# Antibody Fv variants against a DUF1830 protein

The target is a DUF1830 domain-containing protein from Leptolyngbyaceae.

Target sequence: MNSLSTSVRSALTFGLCCYVNSTPQVQIARIANIENWYFERVVFPGQRLLFEAPDNAHLEIHTGAIASAVLTDTIACSSLKVKSSEG

Starting Fv, numbered sequentially along each chain: VH: QVQLVQSGAEVKKPGASVKVSCKASGYTSPYYMINWMRQAPGQGLEWMGWIVNHGGLLTYADKFQGRVTFTLDTSISTAYMELSRLRSDDTAVYYCAREDYDIYYDDEAFKIWGQGTLVTVSS VL: DVVMTQSPLSLPVTLGQPASISCRSSQSLLYGEGKSDLHWYLQKPGQSPQLLIYLGSDRFSGVPDRFSGSGSGTDFTLKISRVEAEDVGVYYCMQTIRLRFTFGQGTKLEIK

Structure prediction before any mutation:
């Protein structure tokens, strides 16, 4: 397996991920389970969010943007990987 | 090709309100975020918050919470920022910036800025 | 909130010489492999800010290759290999690791 991360021995290992907001509502996609690493993006209906994330990251989906967003899903980023990390 | 044109300079007294407009012309994306910033004379840029054109989602910087209101009129491609209970230290140039979202990966860098609106608050 | 600290705040430079501007964040801005949620803007005299560098090191369309960004995590550098007269202005770094954005204080570059 080749990877960009083989030259960085103590750093996080990242994989390319794709998340699709297939709902009619705007969402906030957030990763908060990785120490000293954080990710938060607005994801519009139909938008595909391409992003790099650590292998053990969990993507939280917050919906209900009118008054406040409510957590509606938590997705393992390992399940969102595209094949960019395979040689 | 997209331009943001802001409303003209304003002079206000302390305690008044000001409403700055930011109109997009040219081609626009169906999904976008408007960020508002200000810059006091001789000072740096200060972020005030953002609004998106979907679902009523917005955020205000804590410093402005309770005094600032963002609205959009999508029928005329115009964003508004209203700041109330003005003080002399609200004297600044106010900027809007627009981020268009495409269907794929997006970054949060501000690529399109309005020309700025000087608001002067003096007695 | 993430605090962004620039240095120096004032940078007089001889025309044709290199310049270097530092930006430090109070928390990691690491986004992915070699990328950080850190962007650089130039505000020329009398103008609105314009984007120069995004994601730590990527040059925006039309930006000359004498501008480069480097660093990752908490420490970032903008370099100008040879300063030209049109490079005069105030440079800002900005973080976007969270949906609450913050700018550095700005670095005023002047030709001495």
């Amino acid at each position: 397996m080749n990877s960009l991360s083989t030259s960085v021995r103590s750093a996080l290992t990242f994989g390319l991920c794709c998340y699709v907001n297939s709902t009619p509502q705007v969402q906030i996609a957030r990763i908060a389970n990785i120490e000293n690493w954080y990710f938060e993006r607005v994801v519009f209906p139909g938008q595909r969010l391409l992003f790099e994330a650590p292998d053990n990251a969990h993507l939280e989906i917050h919906t209900g943007a009118i008054a406040s967003a409510v957590l509606t899903d938590t997705i393992a980023c390992s399940s969102l990987k595209v094949k960019s990390s395979e040689g | 090709q997209v331009q943001l044109v802001q409303s003209g300079a304003e002079v206000k007294k302390p305690g008044a309100s000001v409403k700055v407009s930011c109109k997009a012309s040219g081609y626009t994306s169906p999904y976008y975020m408007i960020n508002w910033m200000r810059q006091a004379p001789g000072q740096g840029l200060e972020w005030m918050g953002w609004i998106v054109n979907h679902g009523g989602l917005l955020t205000y910087a804590d410093k402005f919470q309770g005094r600032v209101t963002f609205t959009l009129d999508t029928s005329i491609s115009t964003a508004y920022m209203e700041l109330s209970r003005l003080r002399s230290d609200d004297t600044a140039v106010y900027y809007c910036a627009r981020e268009d979202y495409d269907i794929y990966y997006d970054d949060e860098a501000f690529k399109i800025w309005g020309q700025g609106t000087l608001v002067t608050v003096s007695s | 909130d993430v605090v962004m600290t620039q240095s120096p705040l004032s940078l007089p430079v001889t025309l044709g010489q290199p310049a270097s501007i530092s930006c430090r964040s109070s928390q990691s801005l690491l986004y992915g492999e070699g990328k950080s949620d850190l962007h650089w803007y130039l505000q020329k005299p009398g103008q609105s800010p314009q984007l120069l560098i995004y994601l730590g090191s990527d040059r925006f369309s039309g930006v000359p290759d004498r501008f480069s960004g480097s660093g990752s995590g908490t420490d970032f550098t903008l370099k100008i290999s040879r300063v030209e007269a049109e490079d005069v202005g105030v440079y800002y770094c900005m973080q976007t690791i969270r949906l609450r954005f913050t700018f550095g204080q700005g670095t005023k570059l002047e030709i001495k």

All structures and binding effects described here are computed predictions, not measurements.

## 1. Heavy Val52→Tyr

Heavy Val52, in CDR-H2, rests against target Phe44. Scoring the change suggests poorer binding, so the start remains the running best. Tyrosine adds target Val42 and the light chain gains hydrogen bonds, but heavy Trp50 and His54 lose contacts, perhaps because tyrosine crowds them.

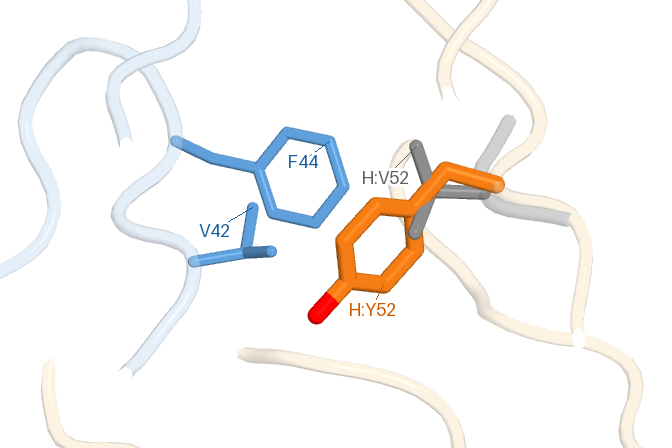
Heavy Val52→Tyr, with the old side chain gray, the new one orange, and target Val42 and Phe44 blue. These views use one predicted model apiece and draw its polar contacts as dashes; the description keeps to bonds found in a majority of the models.

## 2. Light Glu33→Lys

Light Glu33, in CDR-L1, touches target Phe14 and hydrogen-bonds through its backbone to target Glu52. The variant's predicted grip tightens, making it the running best. Lysine keeps the backbone bond, while light Ile97 and Arg98 gain a hydrogen bond and a salt bridge, respectively, to target Glu40. Removing a negative charge near target Glu52 probably helps.

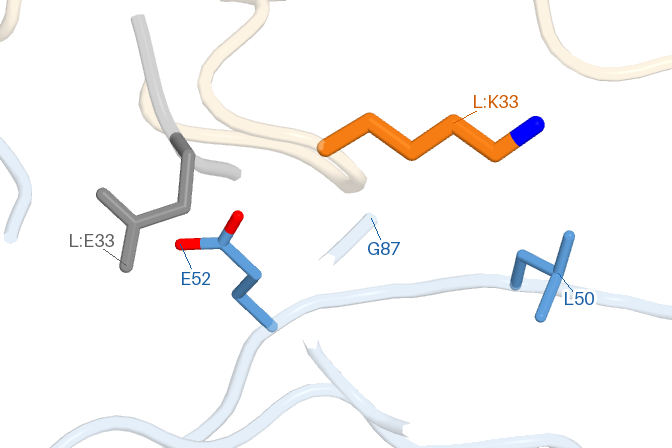
Light Glu33→Lys near target Leu50 and Glu52, with the old binder overlaid on the new pose.

## 3. Heavy His54→Asp and light Leu30→Phe

Heavy His54 contacts target Gln25, Val26, Phe44 and Pro45, while light Leu30 only grazes target Phe14 and Trp37. Incorporating both changes is predicted to boost affinity, and both are carried forward. Aspartate retains target Val26 and Phe44. Phenylalanine lies against target Phe14 and Glu52, its backbone bonded to target Trp37. The ring may fill spare room, but this variant cannot separate the two effects.

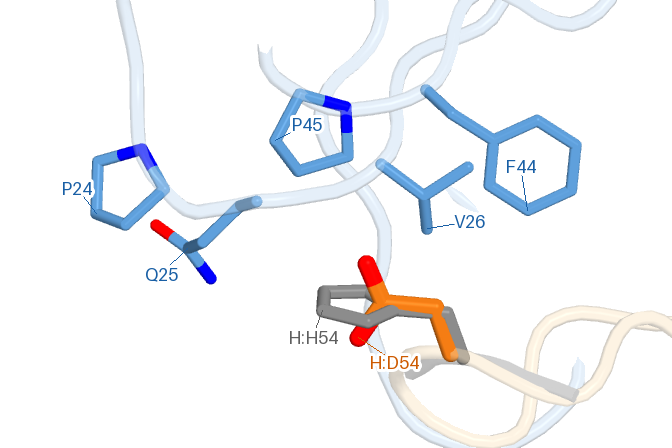
Heavy His54→Asp beside target Gln25, Val26, Phe44 and Pro45.

## 4. Heavy Tyr104→Arg

Heavy Tyr104, in CDR-H3, leans on target Arg48. Scoring suggests essentially unchanged binding, and the running best stands. Arginine finds no stable partner and heavy Ile103 loses its backbone bond to target Arg48, though heavy Tyr101 gains target Gln47. The tyrosine appears dispensable.

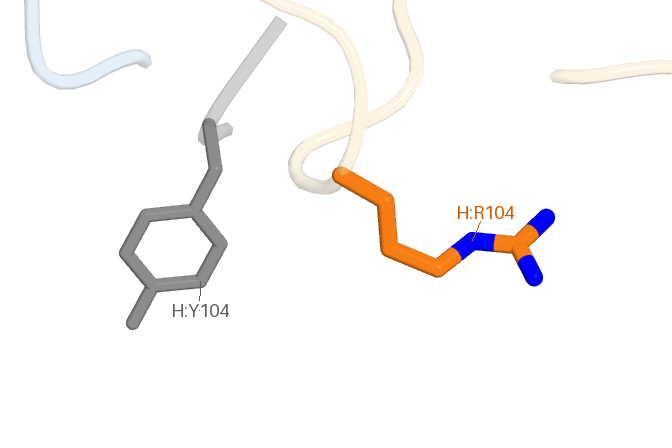
Heavy Tyr104→Arg, with the old binder overlaid on the new pose and no target residue near enough to draw.

## 5. Light Tyr31→Asp

Light Tyr31 sits against target Phe39 and Arg41 and hydrogen-bonds to the backbones of target Leu50 and Glu52. The modelled grip loosens greatly, and the change is dropped. Aspartate makes only glancing contacts, and neighbouring light Phe30 and Lys33 let go of target Glu52. Losing the ring probably unseats this stretch of CDR-L1.

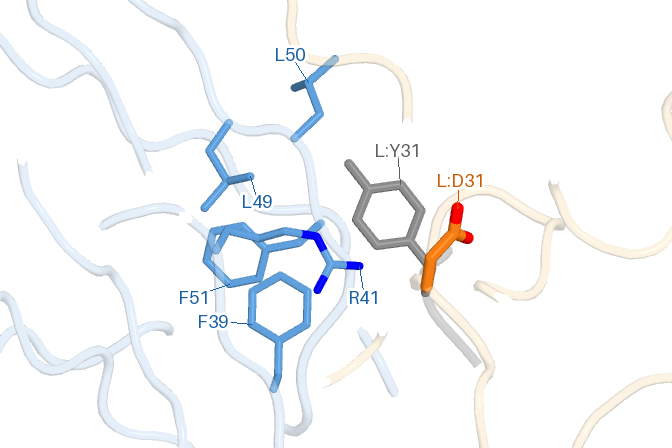
Light Tyr31→Asp among target Phe39, Arg41, Leu50 and Phe51.

## 6. Heavy Leu58→Asn

Heavy Leu58 touches Ala67 in a target loop. Incorporating asparagine is not expected to alter affinity appreciably, so leucine stays. Asparagine makes no lasting contact, which suggests that this small hydrophobic contact contributes little.

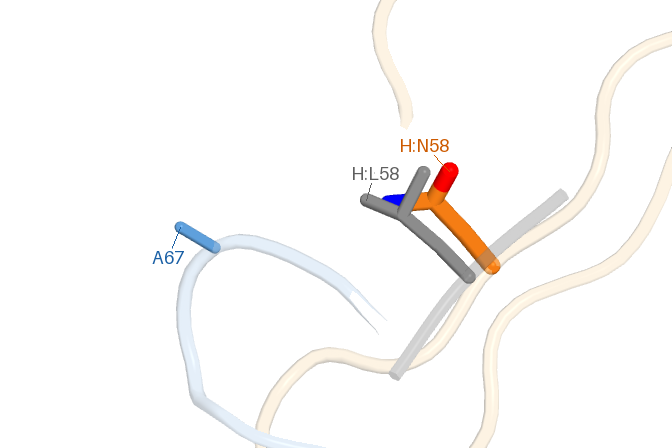
Heavy Leu58→Asn beside target Ala67.

## 7. Heavy Asp54→His and heavy Gly56→Asp

Heavy Asp54 contacts target Val26 and Phe44, while heavy Gly56 skims target Ala67. Scoring the pair suggests similar binding, and neither is kept. Histidine adds target Gln25, Pro45 and a bond to the target Pro24 backbone; the new aspartate merely brushes target Ala65. Unless the changes offset each other, heavy position 54 accepts either residue, hinting that light Phe30 matters more in variant 3.

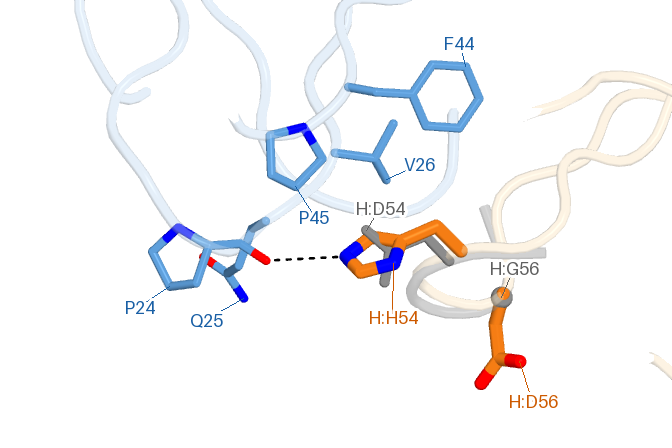
Heavy Asp54→His and Gly56→Asp with target Pro24, Val26 and Phe44.

## 8. Heavy Gly55→Met and light Asp37→Glu

Heavy Gly55 scarcely reaches target Ala65, and light Asp37 forms a salt bridge with target Arg41. The predicted grip neither tightens nor loosens, leaving the running best in place. Methionine engages target Val26, Ala65 and Ala67. Glutamate preserves the bridge, but light Thr96 loses its bond to target Arg41, so gains and losses may cancel.

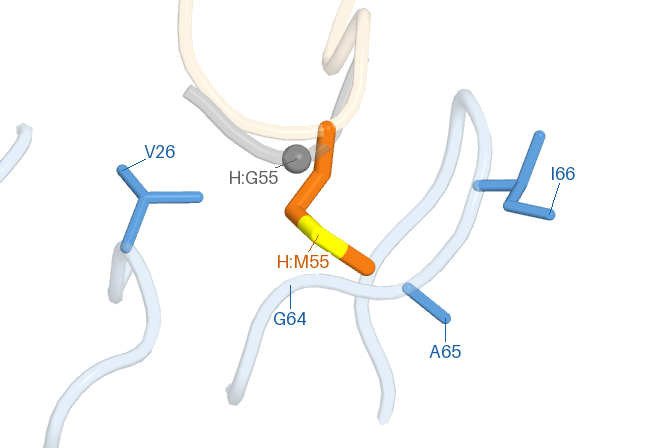
Heavy Gly55→Met near target Val26, Ala65 and Ile66.

## 9. Light Gly32→Val

Light Gly32, in CDR-L1, makes only faint contact with target Glu52. Incorporating valine is predicted to raise affinity, and this variant becomes the running best. Valine settles against target Phe51 and Glu52, light Tyr31 also reaches that phenylalanine, and heavy Asp54 bonds to the target Val26 backbone. The branched side chain plausibly covers strand surface that glycine leaves bare.

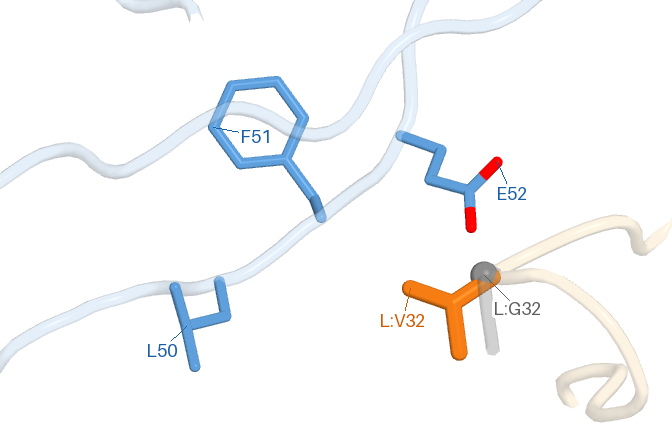
Light Gly32→Val beside target Leu50, Phe51 and Glu52.

## 10. Light Ser28→Leu

Light Ser28 shares a backbone hydrogen bond with target Asn36 and touches target Trp37. Scoring suggests no real difference in binding, so serine stays. Leucine keeps both contacts and adds target Ser5 and Val8, near an N-terminus that may be too mobile to offer much.

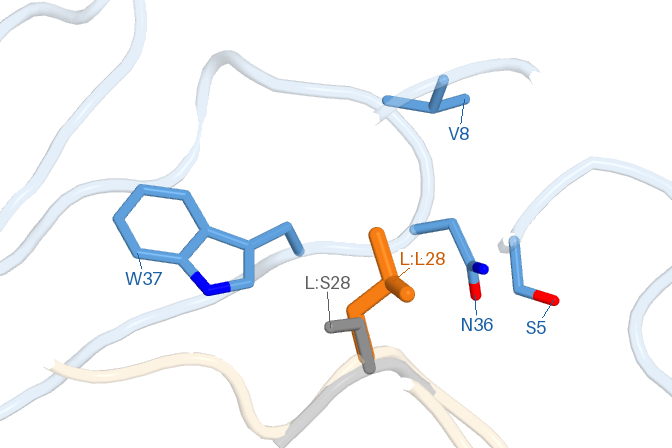
Light Ser28→Leu with target Ser5, Val8, Asn36 and Trp37.

## 11. Heavy Val52→Phe

Heavy Val52 still meets target Phe44. The computed grip is about the same, and valine is retained. Phenylalanine adds target Val26 and Val42, but heavy Met33 and Asp54 lose contacts. Like tyrosine, it seems to gain at its neighbours' expense; tyrosine's poorer result could reflect its hydroxyl or the different background.

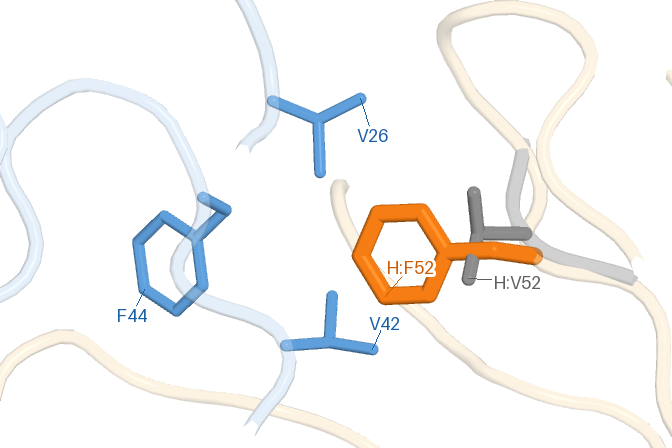
Heavy Val52→Phe beside target Val26, Val42 and Phe44.

## 12. Light Arg100→His

Light Arg100, in CDR-L3, just brushes target Glu40. Incorporating histidine is expected to leave affinity much as it is, and the change is set aside. Histidine is equally peripheral, probably explaining the indifference, although heavy Asp102 loses its backbone bond to target Gln47.

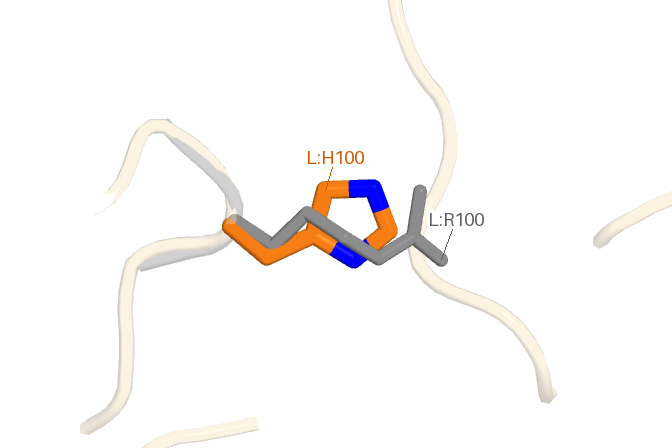
Light Arg100→His, with no target residue near enough to draw.

## 13. Light Tyr31→Phe

Light Tyr31 now contacts target Phe39, Arg41 and Phe51 alongside its two hydrogen bonds. Scoring suggests comparable binding, and tyrosine stays. Phenylalanine keeps all of these except the bond to the target Leu50 backbone, implying that the ring matters more than the hydroxyl.

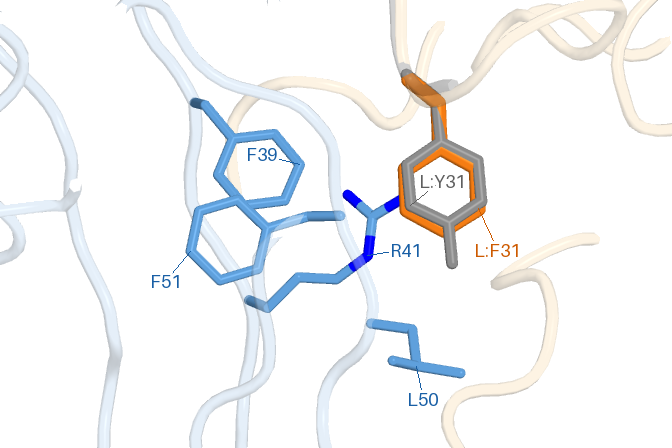
Light Tyr31→Phe among target Phe39, Arg41, Leu50 and Phe51.

## 14. Light Leu99→Lys

Light Leu99, in CDR-L3, nestles among target Ile28, Glu40, Arg41 and Val42. The predicted grip loosens, so leucine is retained. Lysine loses target Ile28, and light Arg98 loses its salt bridge to target Glu40. A charge is probably costly on this partly hydrophobic strand surface.

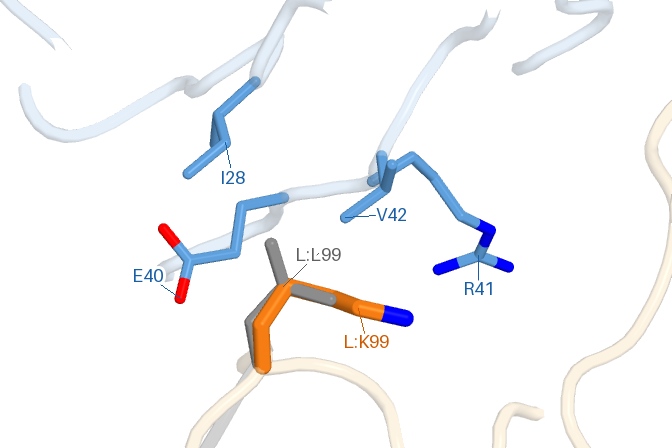
Light Leu99→Lys with target Ile28, Glu40, Arg41 and Val42.

## 15. Light Tyr31→Arg

The light Tyr31 ring lies against target Phe39, Arg41 and Phe51. Incorporating arginine is predicted to reduce affinity, and the running best stands. Arginine preserves both hydrogen bonds but loses target Phe51 and puts positive charge beside target Arg41. Hydrogen bonding apparently cannot make up for the missing ring and likely repulsion.

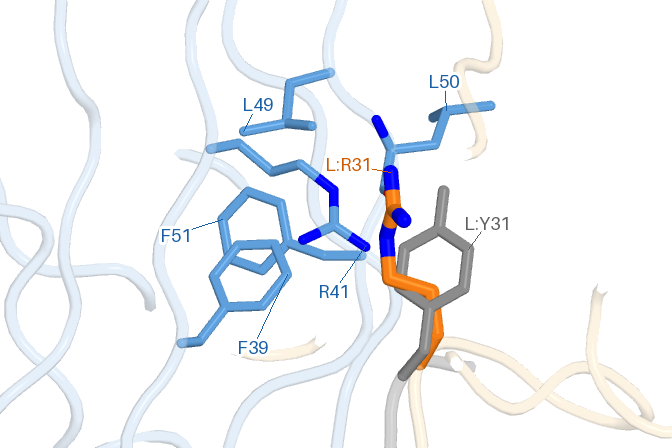
Light Tyr31→Arg among target Phe39, Arg41, Leu50 and Phe51.

## 16. Light Asp37→Tyr

Light Asp37 pairs its charge with target Arg41. Scoring suggests poorer binding, so aspartate stays. Tyrosine lies against target Phe39 and Arg41 but cannot form the salt bridge. Given the tolerance of glutamate in variant 8, negative charge seems to be what counts here.

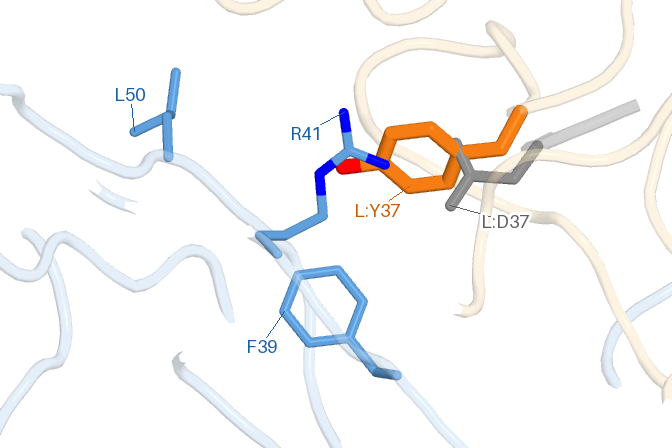
Light Asp37→Tyr near target Phe39, Arg41 and Leu50.

## 17. Light Gln27→His

Light Gln27 touches target Asn36 and Tyr38, bonding to the latter's backbone. The modelled grip hardly shifts, and glutamine remains. Histidine touches both residues without the hydrogen bond, which probably contributes little.

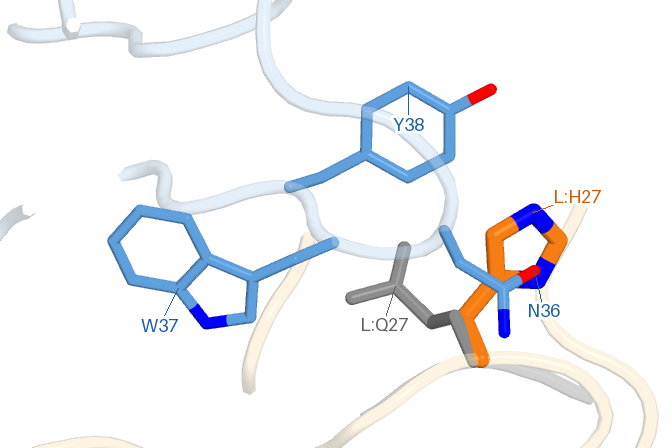
Light Gln27→His beside target Asn36, Trp37 and Tyr38.

## 18. Light Ser28→Met

Light Ser28 bonds to target Asn36 and rests on target Trp37. Incorporating methionine is predicted to make little difference to affinity, so it is not kept. Both contacts persist, as with leucine, presumably because a bond between backbones tolerates different side chains.

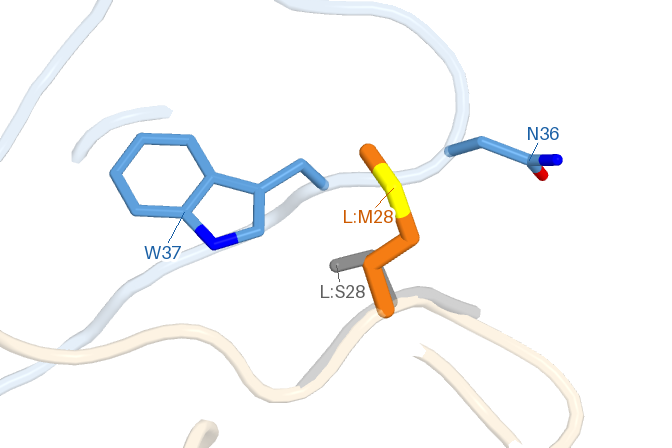
Light Ser28→Met beside target Asn36 and Trp37.

## Final design

The overall best is variant 9, carrying heavy His54→Asp and light Leu30→Phe, Gly32→Val and Glu33→Lys. It is predicted to bind far better than the start, with a confidently modelled interface.

Final sequence: VH: QVQLVQSGAEVKKPGASVKVSCKASGYTSPYYMINWMRQAPGQGLEWMGWIVNDGGLLTYADKFQGRVTFTLDTSISTAYMELSRLRSDDTAVYYCAREDYDIYYDDEAFKIWGQGTLVTVSS VL: DVVMTQSPLSLPVTLGQPASISCRSSQSLFYVKGKSDLHWYLQKPGQSPQLLIYLGSDRFSGVPDRFSGSGSGTDFTLKISRVEAEDVGVYYCMQTIRLRFTFGQGTKLEIK

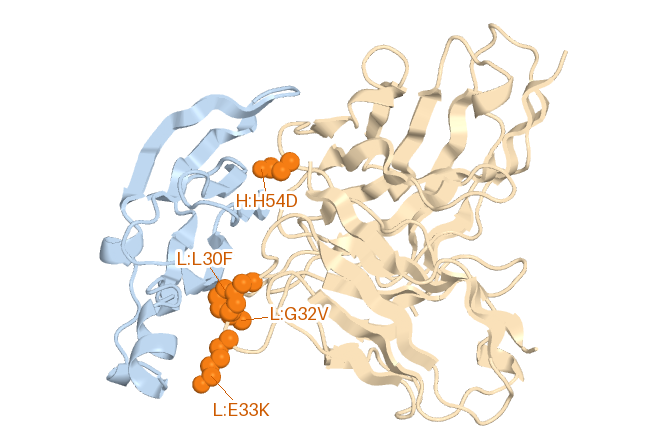
The final complex, with the target pale blue, the binder pale orange and side chains that differ from the start as orange spheres.

## What the target wants from a binder

The predictions favor a CDR-L1 fitted closely against target Phe39, Arg41, Phe51 and Glu52. That means an aromatic ring at light 31, a compact hydrophobic residue such as valine at light 32, lysine over glutamate at light 33, and probably phenylalanine at light 30. They also favor an acid at light 37 facing target Arg41, and leucine at light 99 over target Ile28 and Val42.

The heavy chain covers target Val26, Val42 and Phe44, where valine suffices at heavy 52. Extra bulk at light 28 brings no predicted gain. The changes to avoid are a charge at light 31, lysine at light 99, loss of the light 37 salt bridge, and tyrosine at heavy 52.